# Side-chain requirements of a minibinder against a Burkholderiales amidase

A site that combines open backbone edges with nonpolar side chains poses two chemical problems. A binder must replace the hydrogen bonds that those edges make with water, and it must cover the nonpolar surface without burying unpaired polar groups. The site considered here belongs to an N-acetylmuramoyl-L-alanine amidase from Burkholderiales. All structures and binding effects, however plausible, are computed predictions rather than measurements.

Target sequence: MFQSYGRANANGAHFLVAKGGVIYQTASVFRTTRHVGKIKARCLAEHRCTPAEMAQYGKFSPDTTNRLEMSKSVPQRYPSNFDSIGVELVGRCRLPAHIKMPVNLTDIQKNVFMEKFGVYDAVTSAQQSSLQFLLRGLLDTLRIPLKEVHRHPEVSYKQKTEASTAAW

Starting binder sequence: MQSIIIQLPEKVIEKIKKRRKEVGLSDDDYVSNEVLAIIYLDGSVEIISGNPEDFNSSAKTFPEALPAQISGSPKDFKLN

Co-folded model of the target and the binder:
């Protein structure tokens, strides 16, 4: 009996770029990985919502916004997992040296603190070179316009500095 | 991890949906990270994973839409 060989509920991406610049392909581009999350309202970000759309977004919970956006097609919305390729650059969120985590915070409070004050690692020069190589290959082959290459926080509710030093 | 999200064109999305239907995969079928290949900046590709279906699905279904860096000539995945 043939079964799907994919794994459900696993986080992932199609490509991973190590700090030394090594490019790993980590999933077939025909398969879906969990690399996006709940999407933001694109018309809000681009200041082009119609009055009807503005009325729909009167309360802007991420869950409600994602459901409304998923009723649209790309490029009217940001891409989700199944209509995008995910590229991960190795790097983590750290507090700047002059900022100390307060003591006795709950896990939720720690996450809120990191959201406010954390800064992701700068991409290395090797990662930057590898990213530009990979993007050029993918965009040329797949005929993807450059404006449809997004940093994660543009598309989804992620820490604001994630991928902020990556350029293309 | 710092993510870059690249929108797929509608034609590519439609081909992916068609292929998934042909092989019986659901819309909820997700895969985890598993190293399939290493891609070098000279355009060469080193195949790592022993799962031919993942490799064949990537390369053989969209040879005209992807560089052949996964299953074909490494030189097909180069920058202009």
């Amino acid at each position: 009996m043939f079964q799907s060989y994919g794994r459900a509920n696993a986080n992932g991406a199609h490509f991973l770029v190590a700090k030394g610049g090594v490019i790993y392909q980590t999933a077939s581009v025909f398969r879906t990985t969990r690399h996006v999350g709940k999407i933001k309202a694109r018309c809000l970000a681009e200041h082009r919502c119609t009055p009807a759309e503005m009325a729909q977004y009167g309360k802007f919970s991420p869950d409600t916004t994602n459901r409304l956006e998923m009723s649209k097609s790309v490029p009217q919305r940001y891409p989700s997992n199944f209509d995008s390729i995910g590229v991960e650059l190795v790097g983590r969120c750290r507090l700047p040296a002059h900022i100390k985590m307060p003591v006795n915070l709950t896990d939720i409070q720690k996450n809120v603190f990191m959201e406010k004050f954390g800064v992701y690692d700068a991409v290395t020069s090797a990662q930057q070179s590898s990213l530009q190589f990979l993007l050029r290959g993918l965009l040329d082959t797949l005929r993807i316009p450059l404006k449809e290459v997004h940093r994660h926080p543009e598309v989804s509710y992620k820490q604001k500095t994630e991928a902020s030093t990556a350029a293309w | 991890m710092q993510s870059i999200i690249i929108q797929l064109p509608e034609k590519v999305i439609e081909k992916i949906k068609k292929r998934r239907k042909e092989v019986g995969l659901s819309d909820d079928d997700y895969v985890s990270n598993e190293v399939l290949a290493i891609i070098y900046l000279d355009g060469s590709v080193e195949i790592i994973s022993g799962n031919p279906e993942d490799f064949n699905s990537s390369a053989k279904t969209f040879p005209e839409a992807l560089p052949a860096q996964i299953s074909g000539s490494p030189k097909d995945f180069k920058l202009n």

The 80-residue binder meets the target through an N-terminal strand, a first helix, a central loop, a second strand and a second helix. Each variant is compared with the template, the best design up to that point. Target residues are labelled as such, and all others belong to the binder.

## The N-terminus and the helices

Under the M1V+I13H+V35Q variant, interaction with the target is predicted to be disfavoured. M1 lies against target L16, E88 and V90, whereas the shorter valine retains only target E88 and the backbone hydrogen bond to target G91. H13 adds contact with target F82, and Q35 trades target Y24 for a backbone bond to target T26. Reduced nonpolar contact may explain the decline, although no mutation is isolated. The starting design remains the template.

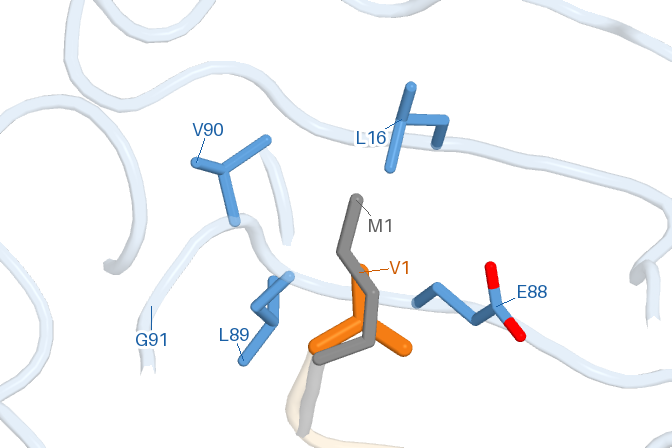
M1V beside target L16, E88, V90 and G91, with the old side chain grey, the new one orange and target residues blue. Dashes in these pictures mark polar contacts in a single prediction; the text goes by what most predictions agree on, which may be fewer bonds.

In silico, E53D+E64M+L66A should leave affinity about the same, and the template stands. Positions 53 and 64 make no lasting target contact in either form. On the second helix, alanine gives up the contacts of L66 with target V29, L138 and L142 and only grazes target Q25. This leucine therefore appears dispensable in this combination.

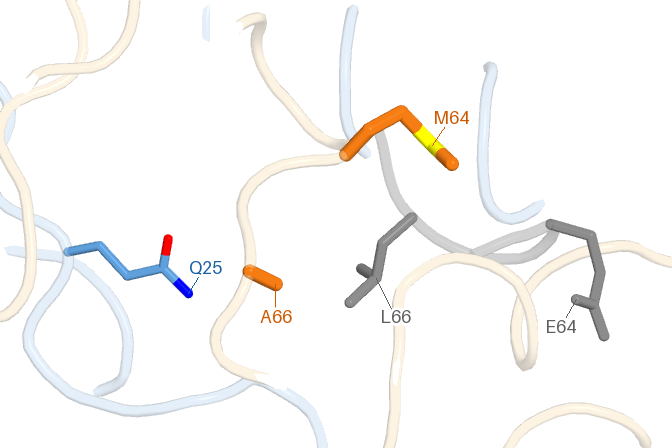
L66A and E64M with target Q25, the old binder superposed on the new pose.

The I16V+L66M+L79M variant is expected to roughly match the template's affinity and is not adopted. V16, on the first helix, still meets target F30, suggesting that a slightly smaller branched residue suffices. M66 leaves the nonpolar patch that leucine occupies, and position 79 stays out of steady contact.

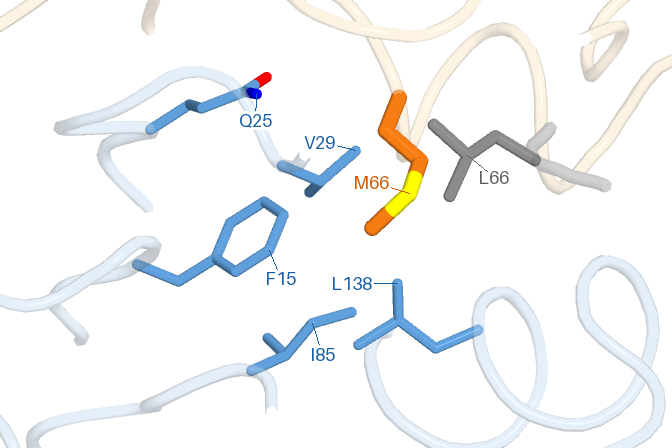
L66M with target F15, Q25, V29, I85 and L138, the old binder overlaid on the new pose.

With N51M+F62V+I70Y, the modelled interaction is essentially unaffected, and the template is retained. Of the original residues, only I70 even brushes the target, at its Q25, and none of the replacements engages it steadily. The tolerance probably reflects how little these positions touch in this pose.

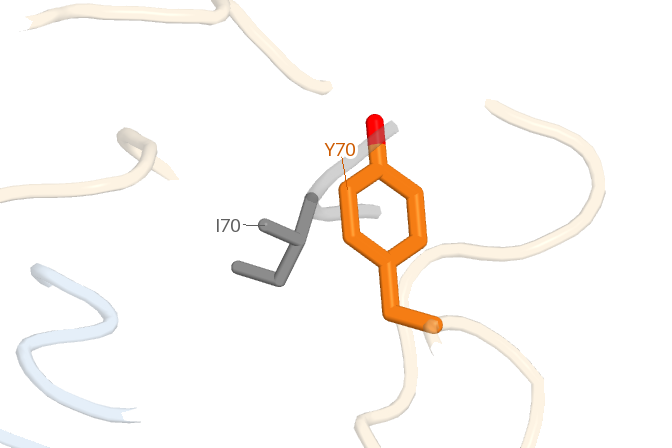
I70Y with the old binder superposed on the new pose and no target residue near enough to draw.

## The central loop and the strands

In silico, Y30W+F62Q+L66Q should lower affinity, so it is set aside. In the central loop, W30 keeps the tyrosine's contacts with target T32, T33, R34 and N81 and adds target F82. Q66 withdraws from target V29, L138 and L142, while Q62 finds no partner. Either the bulky indole or the more polar second helix could be responsible.

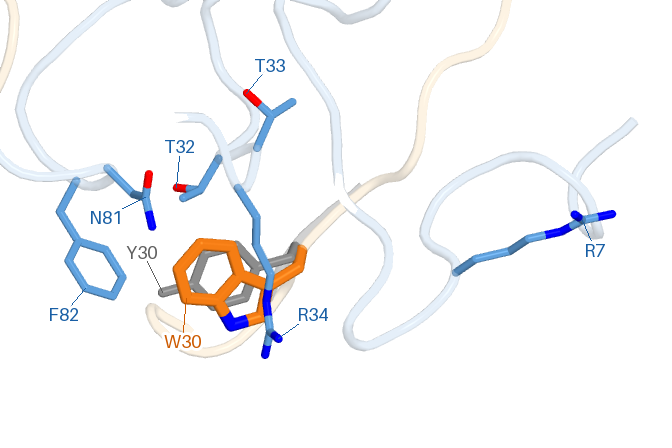
Y30W among target T32, T33, R34, N81 and F82.

The Q7S+L25I+Y30F variant is predicted to gain affinity and becomes the template. On the first strand, S7 loses target V74 but adds a hydrogen bond to target E148 while preserving the backbone pairing there. A small hydroxyl group plausibly suits this acidic neighbour. I25 reaches target F30 as well as target R31, and binder F30 adds target F82 to the tyrosine's contacts. The credit cannot be divided, and the tryptophan variant shows that reaching target F82 does not guarantee improvement.

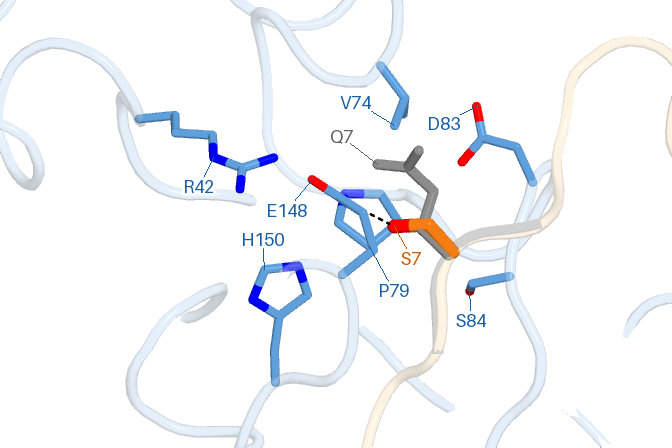
Q7S with target V74, P79, E148 and H150.

Under the L79Y variant, the computed interaction is little changed, and leucine stays. Neither residue holds a target contact from this position in the C-terminal tail, so the added ring apparently has nothing to engage.

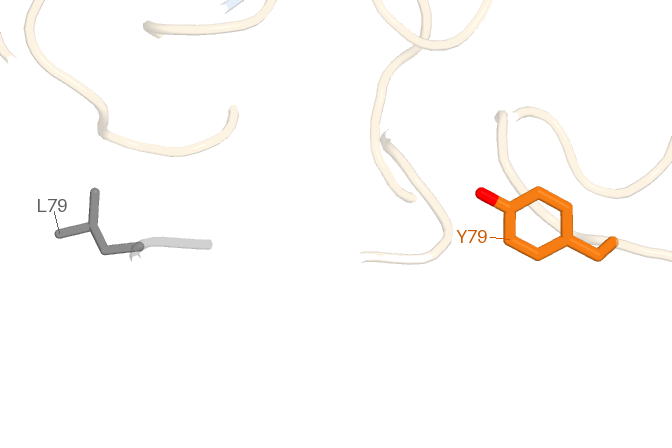
L79Y with the old binder overlaid on the new pose and no target residue within drawing distance.

In silico, S32D+L36F+L66S should lower affinity sharply, and it is discarded. D32 only skims the target. On the second strand, F36 keeps the backbone bond to target Q25 and also presses against that residue, while S66 abandons target V29, L138 and T141. Contacts of binder I5, F30 and L41 also lapse. Because alanine is tolerated at 66 in an earlier combination, the larger ring or new charge may be disturbing the fit, although serine's polarity could also contribute.

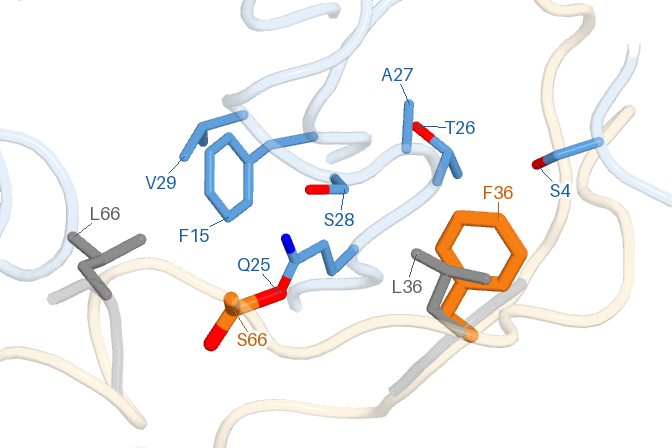
L36F and L66S with target F15, Q25, T26, A27 and V29.

The I5R variant is expected to lose affinity, so isoleucine is kept. I5 rests against target H35, V36, P79 and H152. Arginine hydrogen-bonds to target H35 and maintains the backbone pairing with target H150, but loses the other partners. This single mutation suggests that a compact nonpolar fit is worth more here than a new polar bond from a long, charged chain.

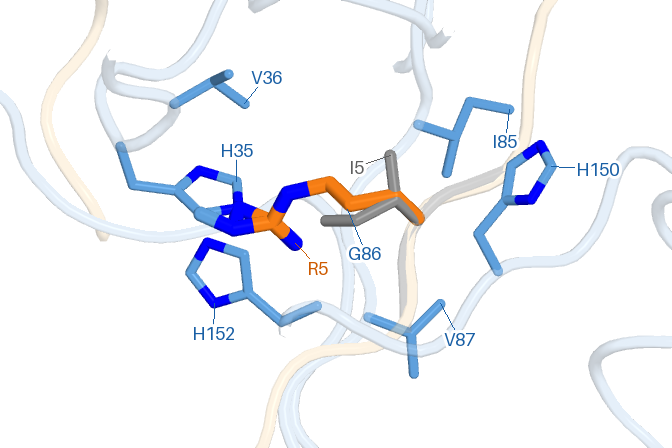
I5R beside target H35, V36, H150 and H152.

With I25V+F30H+I39W, interaction is predicted to be strongly disfavoured, and the template stands. V25 loses target F30, and H30 loses target N81 and F82 while forming a backbone bond to target A8. W39 retains target F15 and I23 and adds target L134 and a hydrogen bond to target Q25. Poorer loop packing or crowding by tryptophan may outweigh these additions, but the variant cannot distinguish the two.

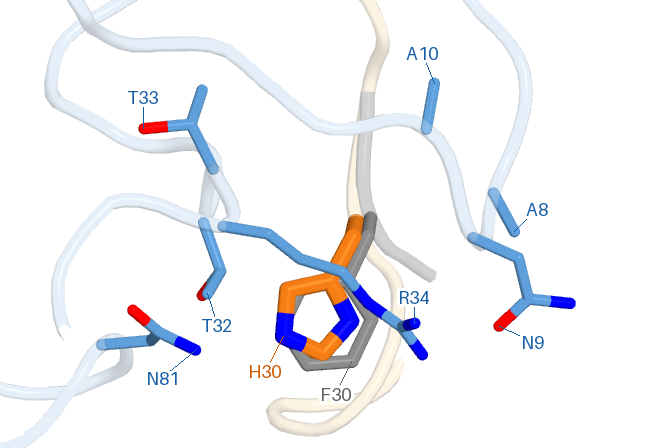
F30H with target A8, T32, T33, R34 and N81.

## From the C-terminal tail back to the first helix

In silico, D76K should raise affinity, and it is carried into the template. Neither aspartate nor lysine at this tail position contacts the target persistently, so direct contacts do not explain the gain. The charge reversal might act through longer-range electrostatics or the conformation of the tail.

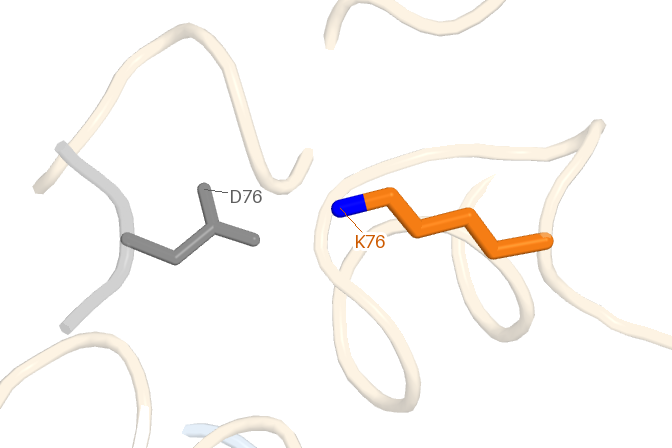
D76K with the old binder superposed on the new pose and no target residue close enough to show.

The N33P+V35P+S71T variant is predicted to lose affinity and is not retained. P33 gains contact with target Y5, N11 and G12 but forfeits the hydrogen bond to the backbone of target A13. P35 moves from target Y24 to target F2, and position 71 remains unengaged. Proline restricts the backbone and cannot donate a hydrogen bond, either of which may hinder this approach to the second strand.

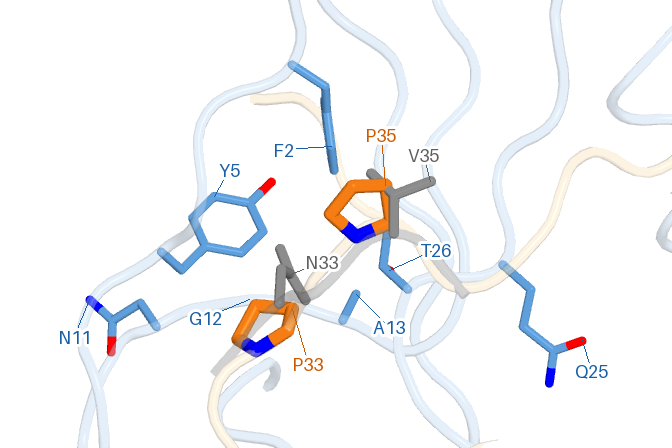
N33P and V35P with target F2, Y5, N11, G12, A13 and T26.

Under the Y40K variant, the modelled interaction is strongly disfavoured, so tyrosine stays. Both side chains make only marginal contact with target F133, yet I70 and F77 separate from target L142 after the mutation. The effect thus seems indirect: this second-strand tyrosine may support the binder's own fold and thereby position the second helix and tail.

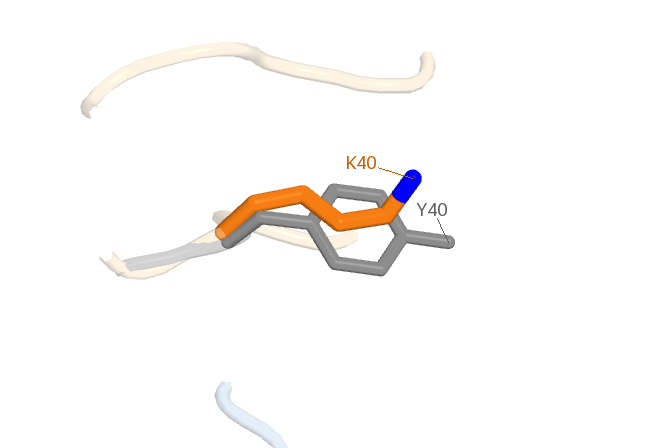
Y40K, with no target residue near enough to draw.

In silico, I16A should lower affinity greatly, and it is rejected. Alanine still touches target F30, but along the same helix V12 loses target L142 and R20 no longer lies against target F30. New contacts from K15, D29 and S58 do not compensate. Given the earlier tolerance of valine, position 16 probably needs enough nonpolar bulk to seat the helix.

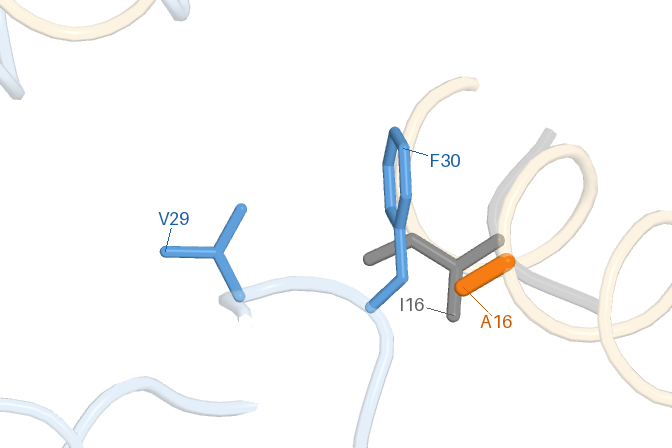
I16A beside target V29 and F30.

## The loops flanking the first helix

The I25L+F30Y+N33P variant is expected to lose affinity, leaving the template unchanged. It restores the starting residues at 25 and 30: L25 holds target F30 and R31, whereas Y30 loses target F82. P33 again lacks the bond to target A13, and the salt bridge between D29 and target R31 disappears. With proline present, the decline cannot be assigned to the reversions.

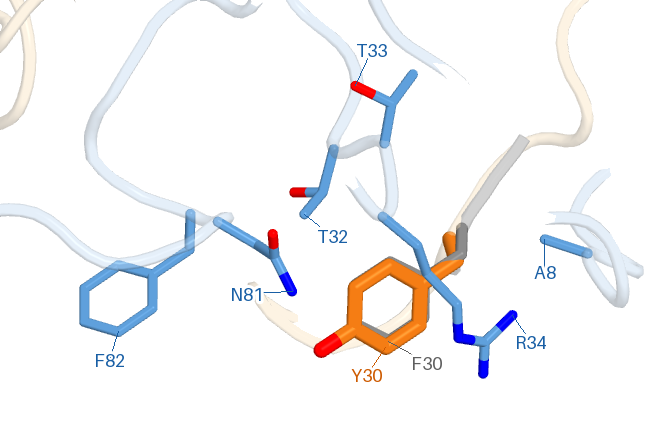
F30Y among target T32, T33, R34, N81 and F82.

With L8K+I70F+N80S, interaction is computed to be strongly disfavoured, and none of the mutations is kept. K8 preserves contact with target D83, S84 and I85 and adds hydrogen bonds to the backbone of target V29 and R31. I70, which in this template lies against target V29 and L142, loses both as phenylalanine, while S80 gives up only a glancing contact with target R143. Burial of the lysine charge and loss of helix packing are both plausible causes.

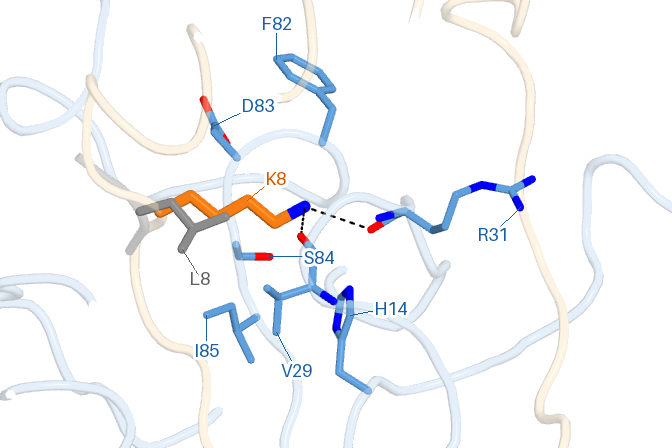
L8K with target V29, R31, D83, S84 and I85.

In silico, N33P alone should lower affinity, so asparagine is retained. Proline exchanges the hydrogen bond to target A13 and contact with target T26 for contacts with target A10, N11 and G12. Nearby, D27 loses its bond to target T32. The loop appears to need asparagine's hydrogen bonding or backbone freedom, and this mutation could account for the decline of both earlier variants containing it.

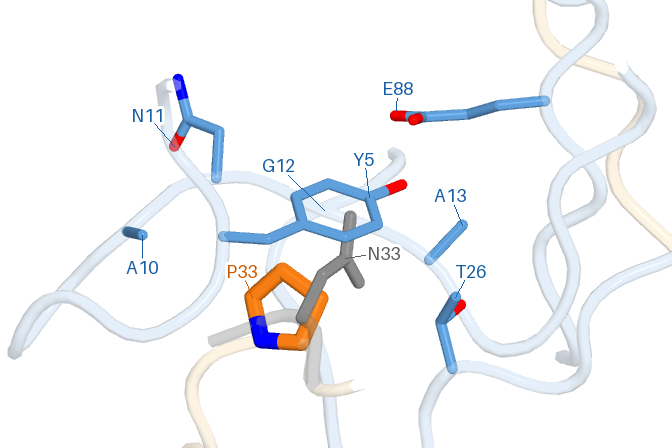
N33P beside target A10, N11, G12, A13 and T26.

## The complete interface

The best design carries Q7S+L25I+Y30F+D76K. It is predicted to bind far better than the starting design, and its interface is modelled with confidence.

Final binder sequence: MQSIIISLPEKVIEKIKKRRKEVGISDDDFVSNEVLAIIYLDGSVEIISGNPEDFNSSAKTFPEALPAQISGSPKKFKLN

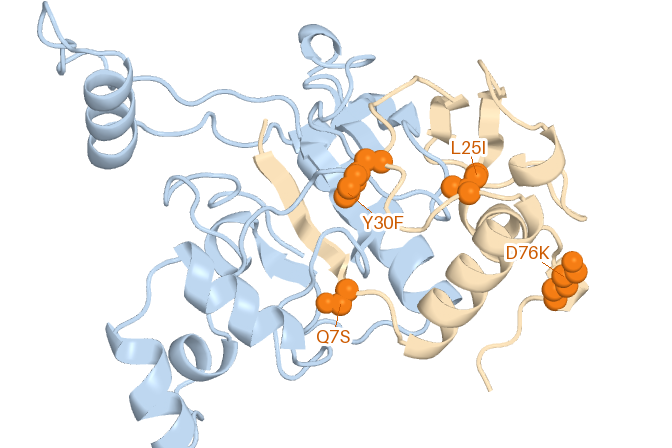
The whole final complex, with the target pale blue, the binder pale orange and the side chains that differ from the start as orange spheres.

The predictions favour a binder built on backbone pairing, with residues 1–8 running between target segments 83–91 and 148–152, and residues 34–39 following target 23–26. Nonpolar side chains accompany this pairing at M1, I4, I5, I6, L8, L36 and I39, although only I5 is tested alone. The first helix appears to need a branched aliphatic residue at 16, against target F30, and the central loop does better with asparagine than proline at 33.

Serine at 7, isoleucine at 25 and phenylalanine at 30 are favoured as a set. Tyrosine at 40 and lysine at 76 are each preferred despite little direct contact. In the final model, F62, L66 and I70 cover nonpolar target surface, but all tolerate some nonpolar replacements in the starting background.

The predictions argue most directly against arginine at 5, alanine at 16, proline at 33 and lysine at 40. On the weaker evidence of combined mutations, they also discourage shortening residue 1, adding charge at 8 or 32, large aromatic rings at 36 or 39, and polar residues at 66. Added hydrogen bonds are not enough in the variants that give up substantial nonpolar packing.